# Antibody Fv designs against a 3-hydroxyacyl-[acyl-carrier-protein] dehydratase

Target, 3-hydroxyacyl-[acyl-carrier-protein] dehydratase from Eubacteriales: MLNKEQIMEILPHRPPMLLVDEILEMDEEHAVGTLHLTGDEFFFQGHFPGNPIMPAVFRLEALAQVGGVALLSIPEFKGKTAVYTGIDKAKFRAMAKPGDTLRLEVRFVKRRGPMAVAEGVAWVGDQKAAEAEIKCMVIMD

Starting Fv, with heavy chain (HC) and light chain (LC) each numbered sequentially: VH: QVQLQQSRAELARPGASVKMSCKASGYNFERGTIQWVKQRPGQALEWIGYISPYFDYAKNNQKFKDKATLTADKSSSTAYMQLSSLTSDDSAVYYCARVDDYHIYWGQGTTLTVSS VL: DIVLTQSPAILSVTPGDSVSLSCRASQSINNHLHWYQQRSHESPRLLITYANTLASGIPSRFSGNGSGTDFTLNINSVETEDFGMYFCQQSGTLPLTFGGGTKLEIK

Backbone model:
């Protein structure tokens, strides 16, 4: 398990864009993280007045951050930055609201050098709040 | 209630294969992983690996990579472990377990006896 | 592989005693240490997760501490239902590994 401070040692992200609270499990091909929604997160402002709902794109961002921790933990990528190169097959079924905790699961299906493809699923309880295939690249200096 | 119901005890001969089951209920089977653990009498538990039903992805302990094959059937909410090329060292109780965020739920165990 | 060494192997006590069980890891696992109880002919039961977090439904007489390589399970005022085996397990590095166990038995 990695806490938020340990995650910041791996990811360049900082509040308010650092979304993931914990990494529960991680290896080179699979990672699991959590995000508890307090309602104070910046993305609830205006989304929507009187009816706070986590924007779908930030559910994908949370998945990408979990994948980023696993990817940037690989020794050759340590200290680098990962960026998106594509998002495919995104689906959003259940909503995520203040008080919810997202379980964020990611599996890498392909890696070729600094390029990676991962499948992700975000859960609120037993319901899928997001699914996608996320493509990314580690910026090598 | 989360429950993992494992298949009944197996008796097998050396060199054979067996396939055990772990039927999950009380939660969405696609959420999380099913872990497999071996316990020989009087010995420490050994981690065999896990299966992720959503991703259809298995990760094995290197020690068991040629011994155990982990699969899942989402339509029946059942995880499977096949043990091949059985020897007396494979005689043990095998547990499946569901690991959720901060919770773990164990099956009741399946006893395998390998004898001539 | 990370080796977990538990001590003592056997701990004989009278109900009401307070006890501590030790688990030592062969290398640092930060706080990725979990404690289980296993009674005869039963599945393991999670007591403590991440070194010091009490699992749901576990009595407060159980507590855990430690980080890095040295970890302790404490049982304050042992009850008759507490006799059995206790294992530590690490999740800091794959493969997951377990300690050899400490048997808590009645004196």

All structures and binding effects reported here are predicted; none are measured.

## 1. HC Val99, HC His103 and LC His32

With lysine in place of HC Val99, aspartate in place of HC His103 and asparagine in place of LC His32, the Fv is predicted to bind far more loosely than the starting design. Originally, Val99 grazes target Arg103, HC His103 makes no lasting contact, and His32 hydrogen-bonds to the backbone of target Met1. The variant cannot be placed reliably, so the cause is unresolved.

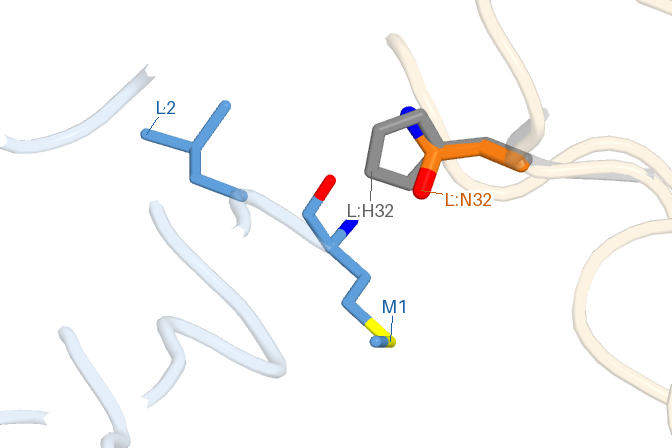
Asparagine (orange) in place of LC His32 (gray), overlaid on the earlier pose near target Met1 and Leu2 (blue). Here and below, any dashes link polar atoms that lie close in one sampled model; the description keeps to bonds found in a majority of the models.

## 2. HC Glu30 and HC Arg31

Leucine in place of HC Glu30 and aspartate in place of HC Arg31 leave a much weaker predicted binder. Both original CDR-H1 residues lie against target Trp123; Glu30 also forms a salt bridge with target Lys128, and Arg31 hydrogen-bonds to the target's Gly125 backbone. No dependable pose emerges. Leucine cannot make the salt bridge, and aspartate may be too short to replace arginine, although its charge complements nearby target Arg103.

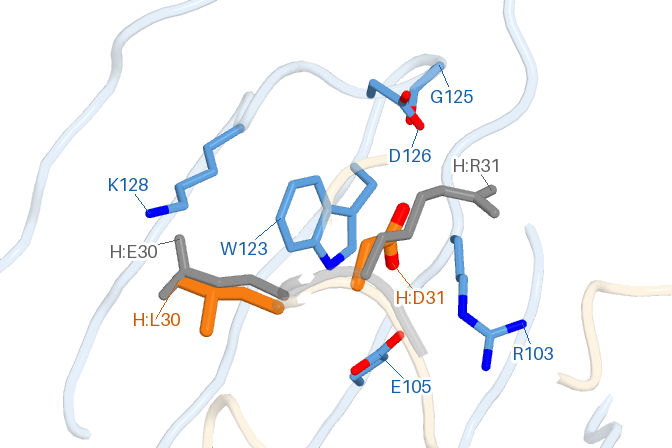
Leucine and aspartate in place of HC Glu30 and Arg31, overlaid on the earlier pose near target Arg103, Trp123 and Lys128.

## 3. HC Val99 and LC Thr53

With lysine in place of HC Val99 and isoleucine in place of LC Thr53, the predicted grip tightens, and this design becomes the current lead. The long, positive lysine reaches from CDR-H3 to a salt bridge with target Glu25. HC Asp100 also pairs with target Arg103, while HC Gly32 loses a backbone hydrogen bond. Neither residue at LC 53 holds a target contact, so lysine is the likelier contributor.

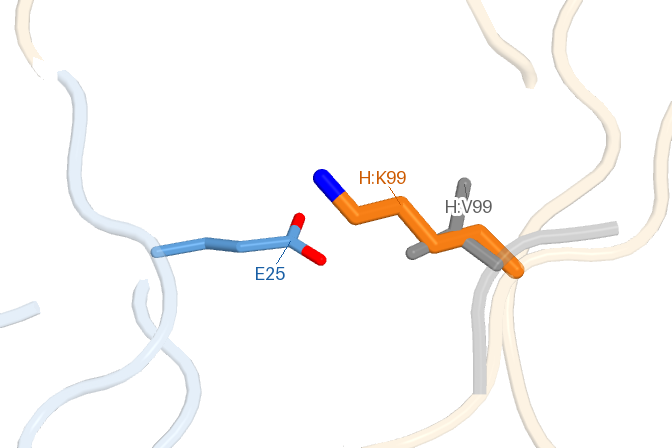
Lysine in place of HC Val99, with target Glu25.

## 4. HC Arg31, HC Gly32 and HC Phe55

With methionine in place of HC Arg31, glutamine in place of HC Gly32 and aspartate in place of HC Phe55, the Fv is expected to bind far more loosely than the current lead. Phe55, in CDR-H2, covers target His30, Glu105, Val106, Arg107, Glu119 and Val121. The variant's pose is uncertain. Aspartate plausibly trades that coverage for repulsion from the glutamates, but losing Arg31 or crowding position 32 could also matter.

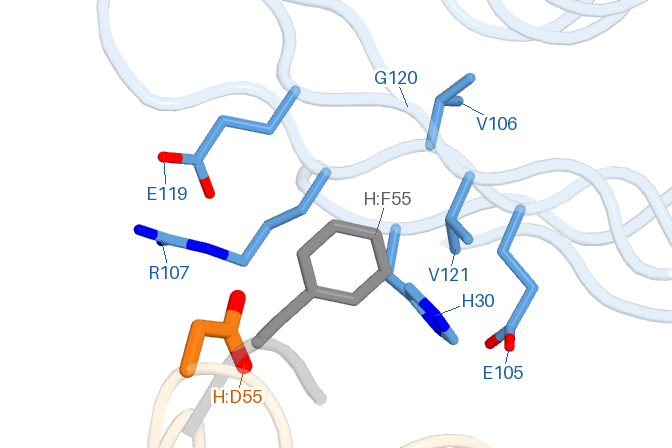
Aspartate in place of HC Phe55, overlaid on the earlier pose near target Glu105, Arg107 and Glu119.

## 5. HC Tyr27 and HC Tyr54

Histidine in place of HC Tyr27 and leucine in place of HC Tyr54 make the Fv a far weaker binder in the model. Tyr27 only brushes the target, whereas Tyr54 rests against target Val121 and Lys128 and hydrogen-bonds to Glu131. Leucine, lacking both ring and hydroxyl, merely grazes Glu131. The pose shifts and the salt bridges of HC Glu30 and Lys99 break, suggesting that Tyr54 helps position the Fv.

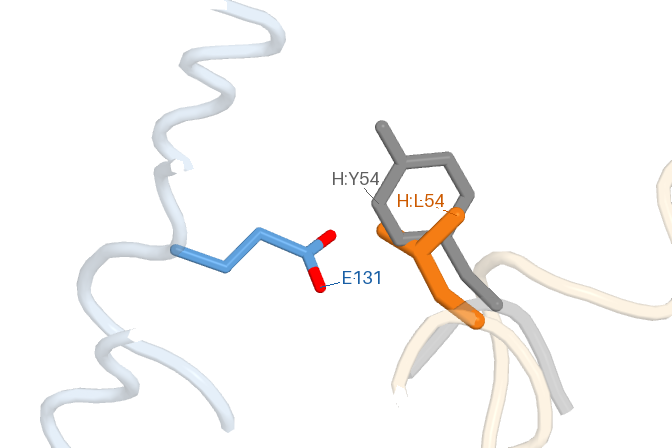
Leucine in place of HC Tyr54 near target Glu131, with the earlier binder overlaid on the new pose.

## 6. HC Phe55 and LC Leu94

With isoleucine in place of both HC Phe55 and LC Leu94, the computed grip loosens sharply. LC Ile94 preserves the contact with target Asp27, but HC Ile55 reaches only target Arg107 and Glu119. HC Tyr50 also exchanges its hydrogen bonds to target Asp27 and His30 for one to Arg107. Hydrophobicity alone appears insufficient at position 55.

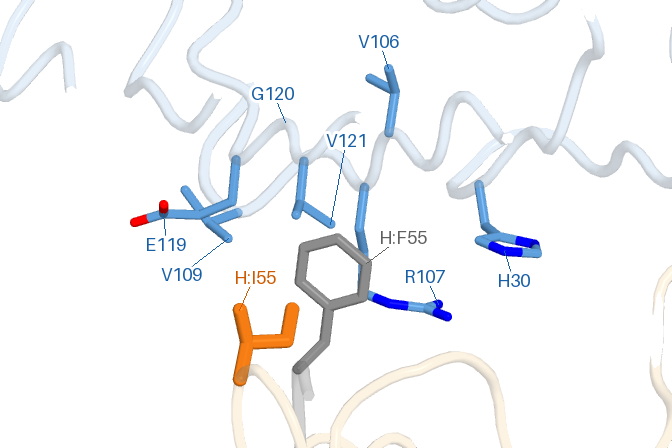
Isoleucine in place of HC Phe55, with target His30, Arg107, Glu119 and Val121.

## 7. HC Phe55, HC Asp100 and LC Asn30

With asparagine in place of HC Phe55, serine in place of HC Asp100 and proline in place of LC Asn30, the Fv is predicted to bind much more loosely. No reliable pose is found. The substitutions remove the broad ring and the Asp100 salt bridge to target Arg103, and proline may constrain CDR-L1; their effects cannot be separated.

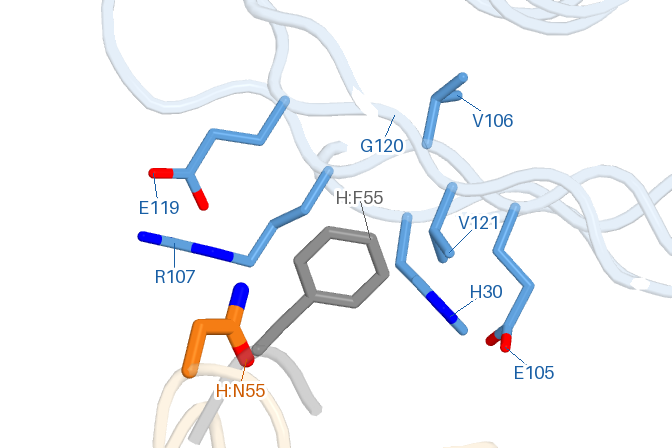
Asparagine in place of HC Phe55, overlaid on the earlier pose near target Glu105, Arg107 and Val121.

## 8. HC Tyr50, HC Phe55 and LC Tyr50

Tryptophan in place of HC Tyr50, alanine in place of HC Phe55 and glutamate in place of LC Tyr50 leave a far weaker predicted binder. Trp50 touches target His30 without the former hydrogen bonds, Ala55 contacts only target Arg107, and Glu50 keeps target Met1 but loses Leu24. A new salt bridge from HC Lys59 to target Asp27 apparently cannot offset these losses and that of the Asp100 bridge.

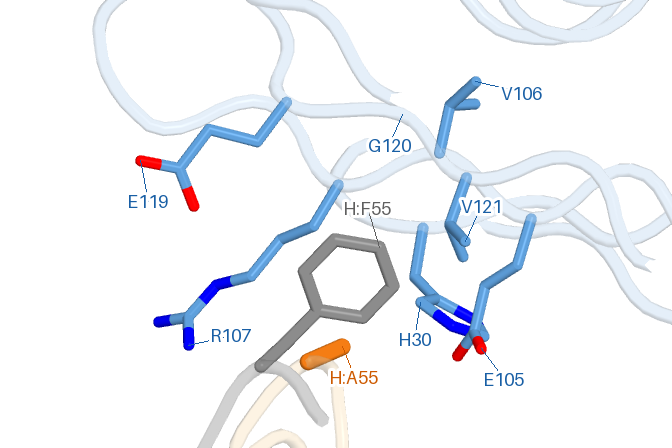
Alanine in place of HC Phe55, with target Glu105, Arg107 and Glu119.

## 9. HC Tyr27 and HC Phe55

With alanine in place of HC Tyr27 and leucine in place of HC Phe55, the modelled grip loosens greatly. Leucine retains target Glu105, Val106 and Arg107 but misses His30, Glu119 and Val121. Despite new hydrogen bonds from CDR-H2, HC Asn28 loses its backbone bond to target Asp126 and HC Glu30 its salt bridge. Tyr27 may support CDR-H1 from within, so either substitution could be responsible.

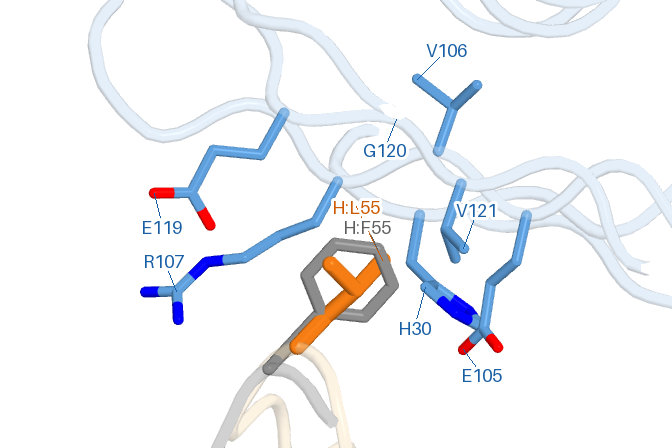
Leucine in place of HC Phe55, with target Glu105, Val106 and Arg107.

## 10. HC Tyr50 and HC Tyr57

With leucine in place of HC Tyr50 and phenylalanine in place of HC Tyr57, the Fv is expected to bind about as tightly as the current lead, which is retained. Leu50 gives up the hydrogen bonds to target Asp27 and His30, while Phe57 keeps target His30 and Arg107 but loses Glu29. HC Lys59 pairs with Asp27, possibly compensating. Neither tyrosine hydroxyl appears essential.

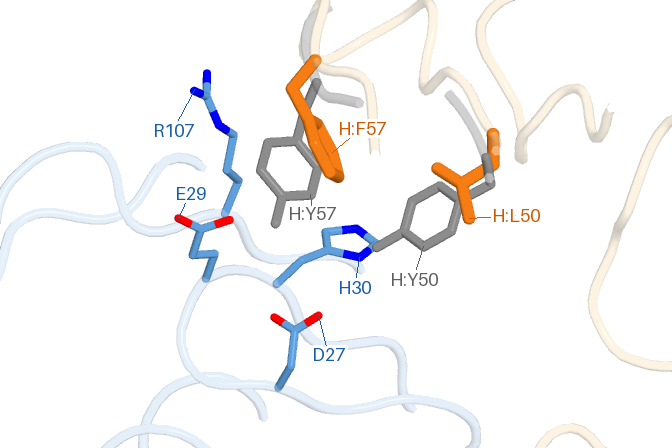
Leucine and phenylalanine in place of HC Tyr50 and Tyr57, with target Asp27, Glu29, His30 and Arg107.

## 11. HC Phe55 and LC Tyr50

Serine in place of HC Phe55 and phenylalanine in place of LC Tyr50 make a much weaker binder by prediction, and its pose is unresolved. The LC substitution keeps the ring that lies against target Met1 and Leu24, removing only a hydroxyl. Serine removes the whole ring at HC 55, making it the more probable cause.

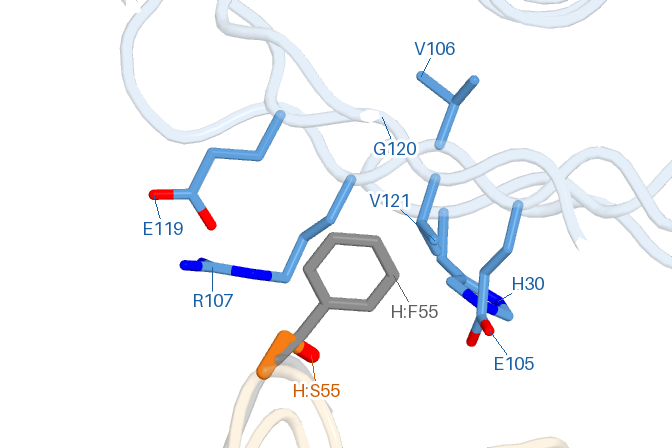
Serine in place of HC Phe55, with target Glu105, Arg107 and Glu119.

## 12. HC Asp101 and LC Leu96

With asparagine in place of HC Asp101 and tyrosine in place of LC Leu96, the predicted grip tightens, giving a new lead. Asn101 exchanges a salt bridge with target Arg103 for a hydrogen bond and adds contact with target Leu24. A neutral amide may suit this partly nonpolar site, with HC Asp100 already supplying a countercharge. Tyr96 newly skims target Glu25 and may also contribute.

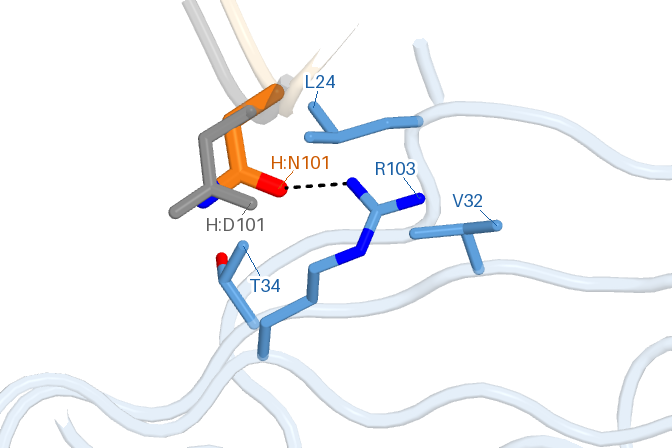
Asparagine in place of HC Asp101, with target Leu24 and Arg103.

## 13. HC Tyr50, HC Tyr57 and LC His32

With arginine in place of HC Tyr50, serine in place of HC Tyr57 and asparagine in place of LC His32, the Fv is predicted to bind more tightly and becomes the current lead. Arg50 trades a hydrogen bond to target His30 for packing there and a salt bridge with target Asp27, a plausible source of the gain. Ser57 keeps target Arg107 but loses Glu29, and Asn32 preserves the bond to the target's Met1 backbone. With both Lys99 and Asn32 now accommodated, HC Asp103 is the likeliest liability in design 1.

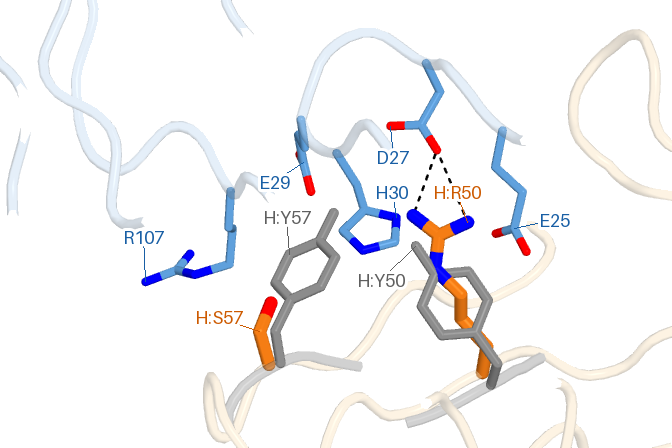
Arginine and serine in place of HC Tyr50 and Tyr57, with target Asp27, Glu29, His30 and Arg107.

## 14. HC Tyr54 and HC Asn101

Leucine in place of HC Tyr54 and tryptophan in place of HC Asn101 leave a far weaker predicted binder, with no trustworthy pose. As in design 5, leucine cannot hydrogen-bond to target Glu131. Tryptophan may additionally be too bulky for the site beside target Leu24 and Arg103.

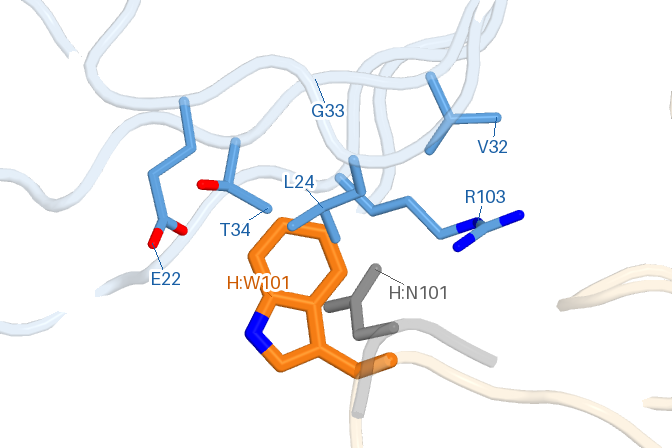
Tryptophan in place of HC Asn101, overlaid on the earlier pose near target Leu24, Val32 and Arg103.

## 15. HC Arg31 and HC Phe55

With serine in place of both HC Arg31 and HC Phe55, the computed grip loosens markedly. Ser31 keeps target Trp123 and hydrogen-bonds to Asp126, but no longer reaches Arg103 or Gly125. Ser55 touches only target Arg107, and HC Asp100 loses its salt bridge. Both serines seem too small to cover the vacated surface.

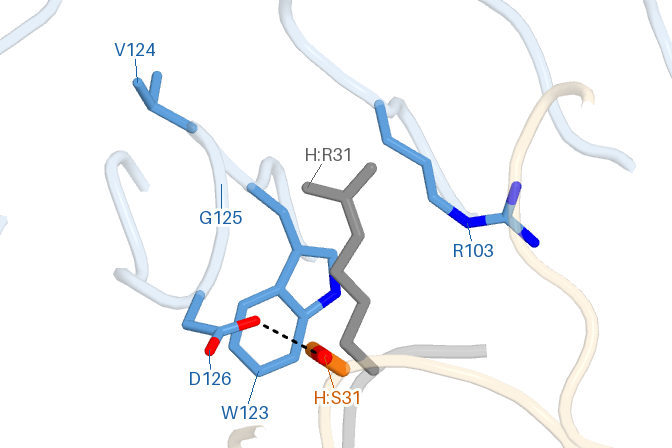
Serine in place of HC Arg31, with target Arg103, Trp123, Gly125 and Asp126.

## 16. HC Tyr27, HC Arg31 and LC Leu94

With phenylalanine in place of HC Tyr27, asparagine in place of HC Arg31 and phenylalanine in place of LC Leu94, the Fv is expected to bind far more loosely. Phe27 loses only a marginal contact, Asn31 keeps most of arginine's contacts, and Phe94 still meets target Asp27. LC Asn31 and Asn32 lose their bonds to the target's Met1 backbone, but the local contacts do little to explain so large a drop.

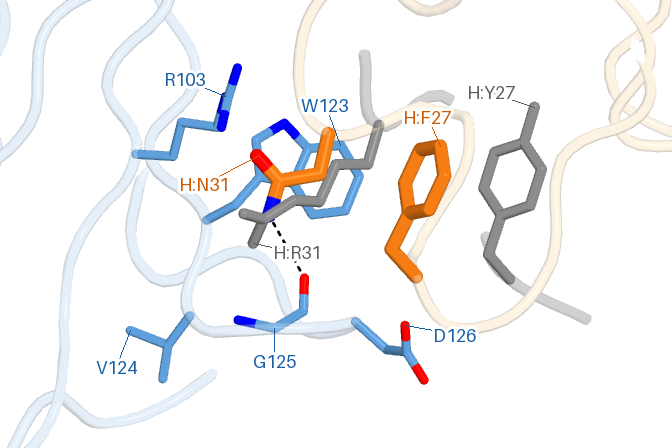
Phenylalanine and asparagine in place of HC Tyr27 and Arg31, with target Arg103, Trp123 and Gly125.

## Final design and target preferences

Design 13 is the best overall, with a confidently modelled interface and far stronger predicted binding than the start. It carries HC Arg50, Ser57, Lys99 and Asn101, and LC Asn32, Ile53 and Tyr96.

Final sequence: VH: QVQLQQSRAELARPGASVKMSCKASGYNFERGTIQWVKQRPGQALEWIGRISPYFDSAKNNQKFKDKATLTADKSSSTAYMQLSSLTSDDSAVYYCARKDNYHIYWGQGTTLTVSS VL: DIVLTQSPAILSVTPGDSVSLSCRASQSINNNLHWYQQRSHESPRLLITYANILASGIPSRFSGNGSGTDFTLNINSVETEDFGMYFCQQSGTLPYTFGGGTKLEIK

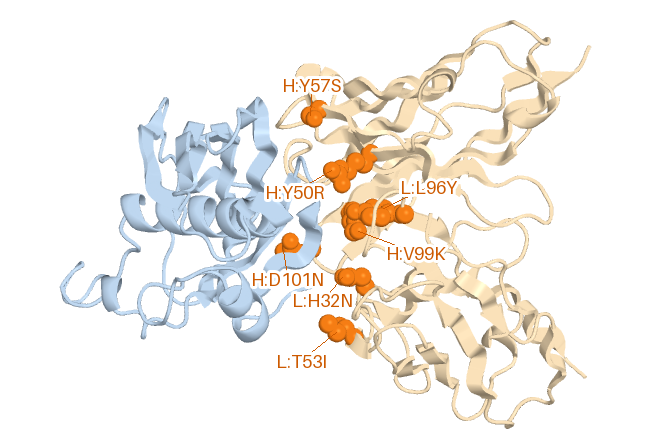
The final complex, with the target pale blue, the binder pale orange and side chains that differ from the start as orange spheres.

The predictions favor aromatic residues in CDR-H2: HC Phe55 across target Glu105, Val106, Arg107 and Glu119, and HC Tyr54 against Val121 and Lys128, with its hydroxyl at Glu131. They also favor long, positive side chains facing the target's acidic stretch, with HC Lys99 at Glu25, Arg50 at Asp27 and Lys59 at Glu29. Target Arg103 is suited by acidic HC Asp100 beside neutral Asn101. HC Asn28, Glu30 and Arg31 hold the region from target Trp123 to Lys128, while LC Asn31, Asn32 and Tyr50 engage Met1. HC 57 can be small.

The predictions disfavor smaller or nonaromatic residues at HC 55, leucine at HC 54, and replacement of HC Tyr27 or Arg31, despite the latter's proximity to the like-charged target Arg103. Every design combines substitutions, so these position-specific preferences remain inferences.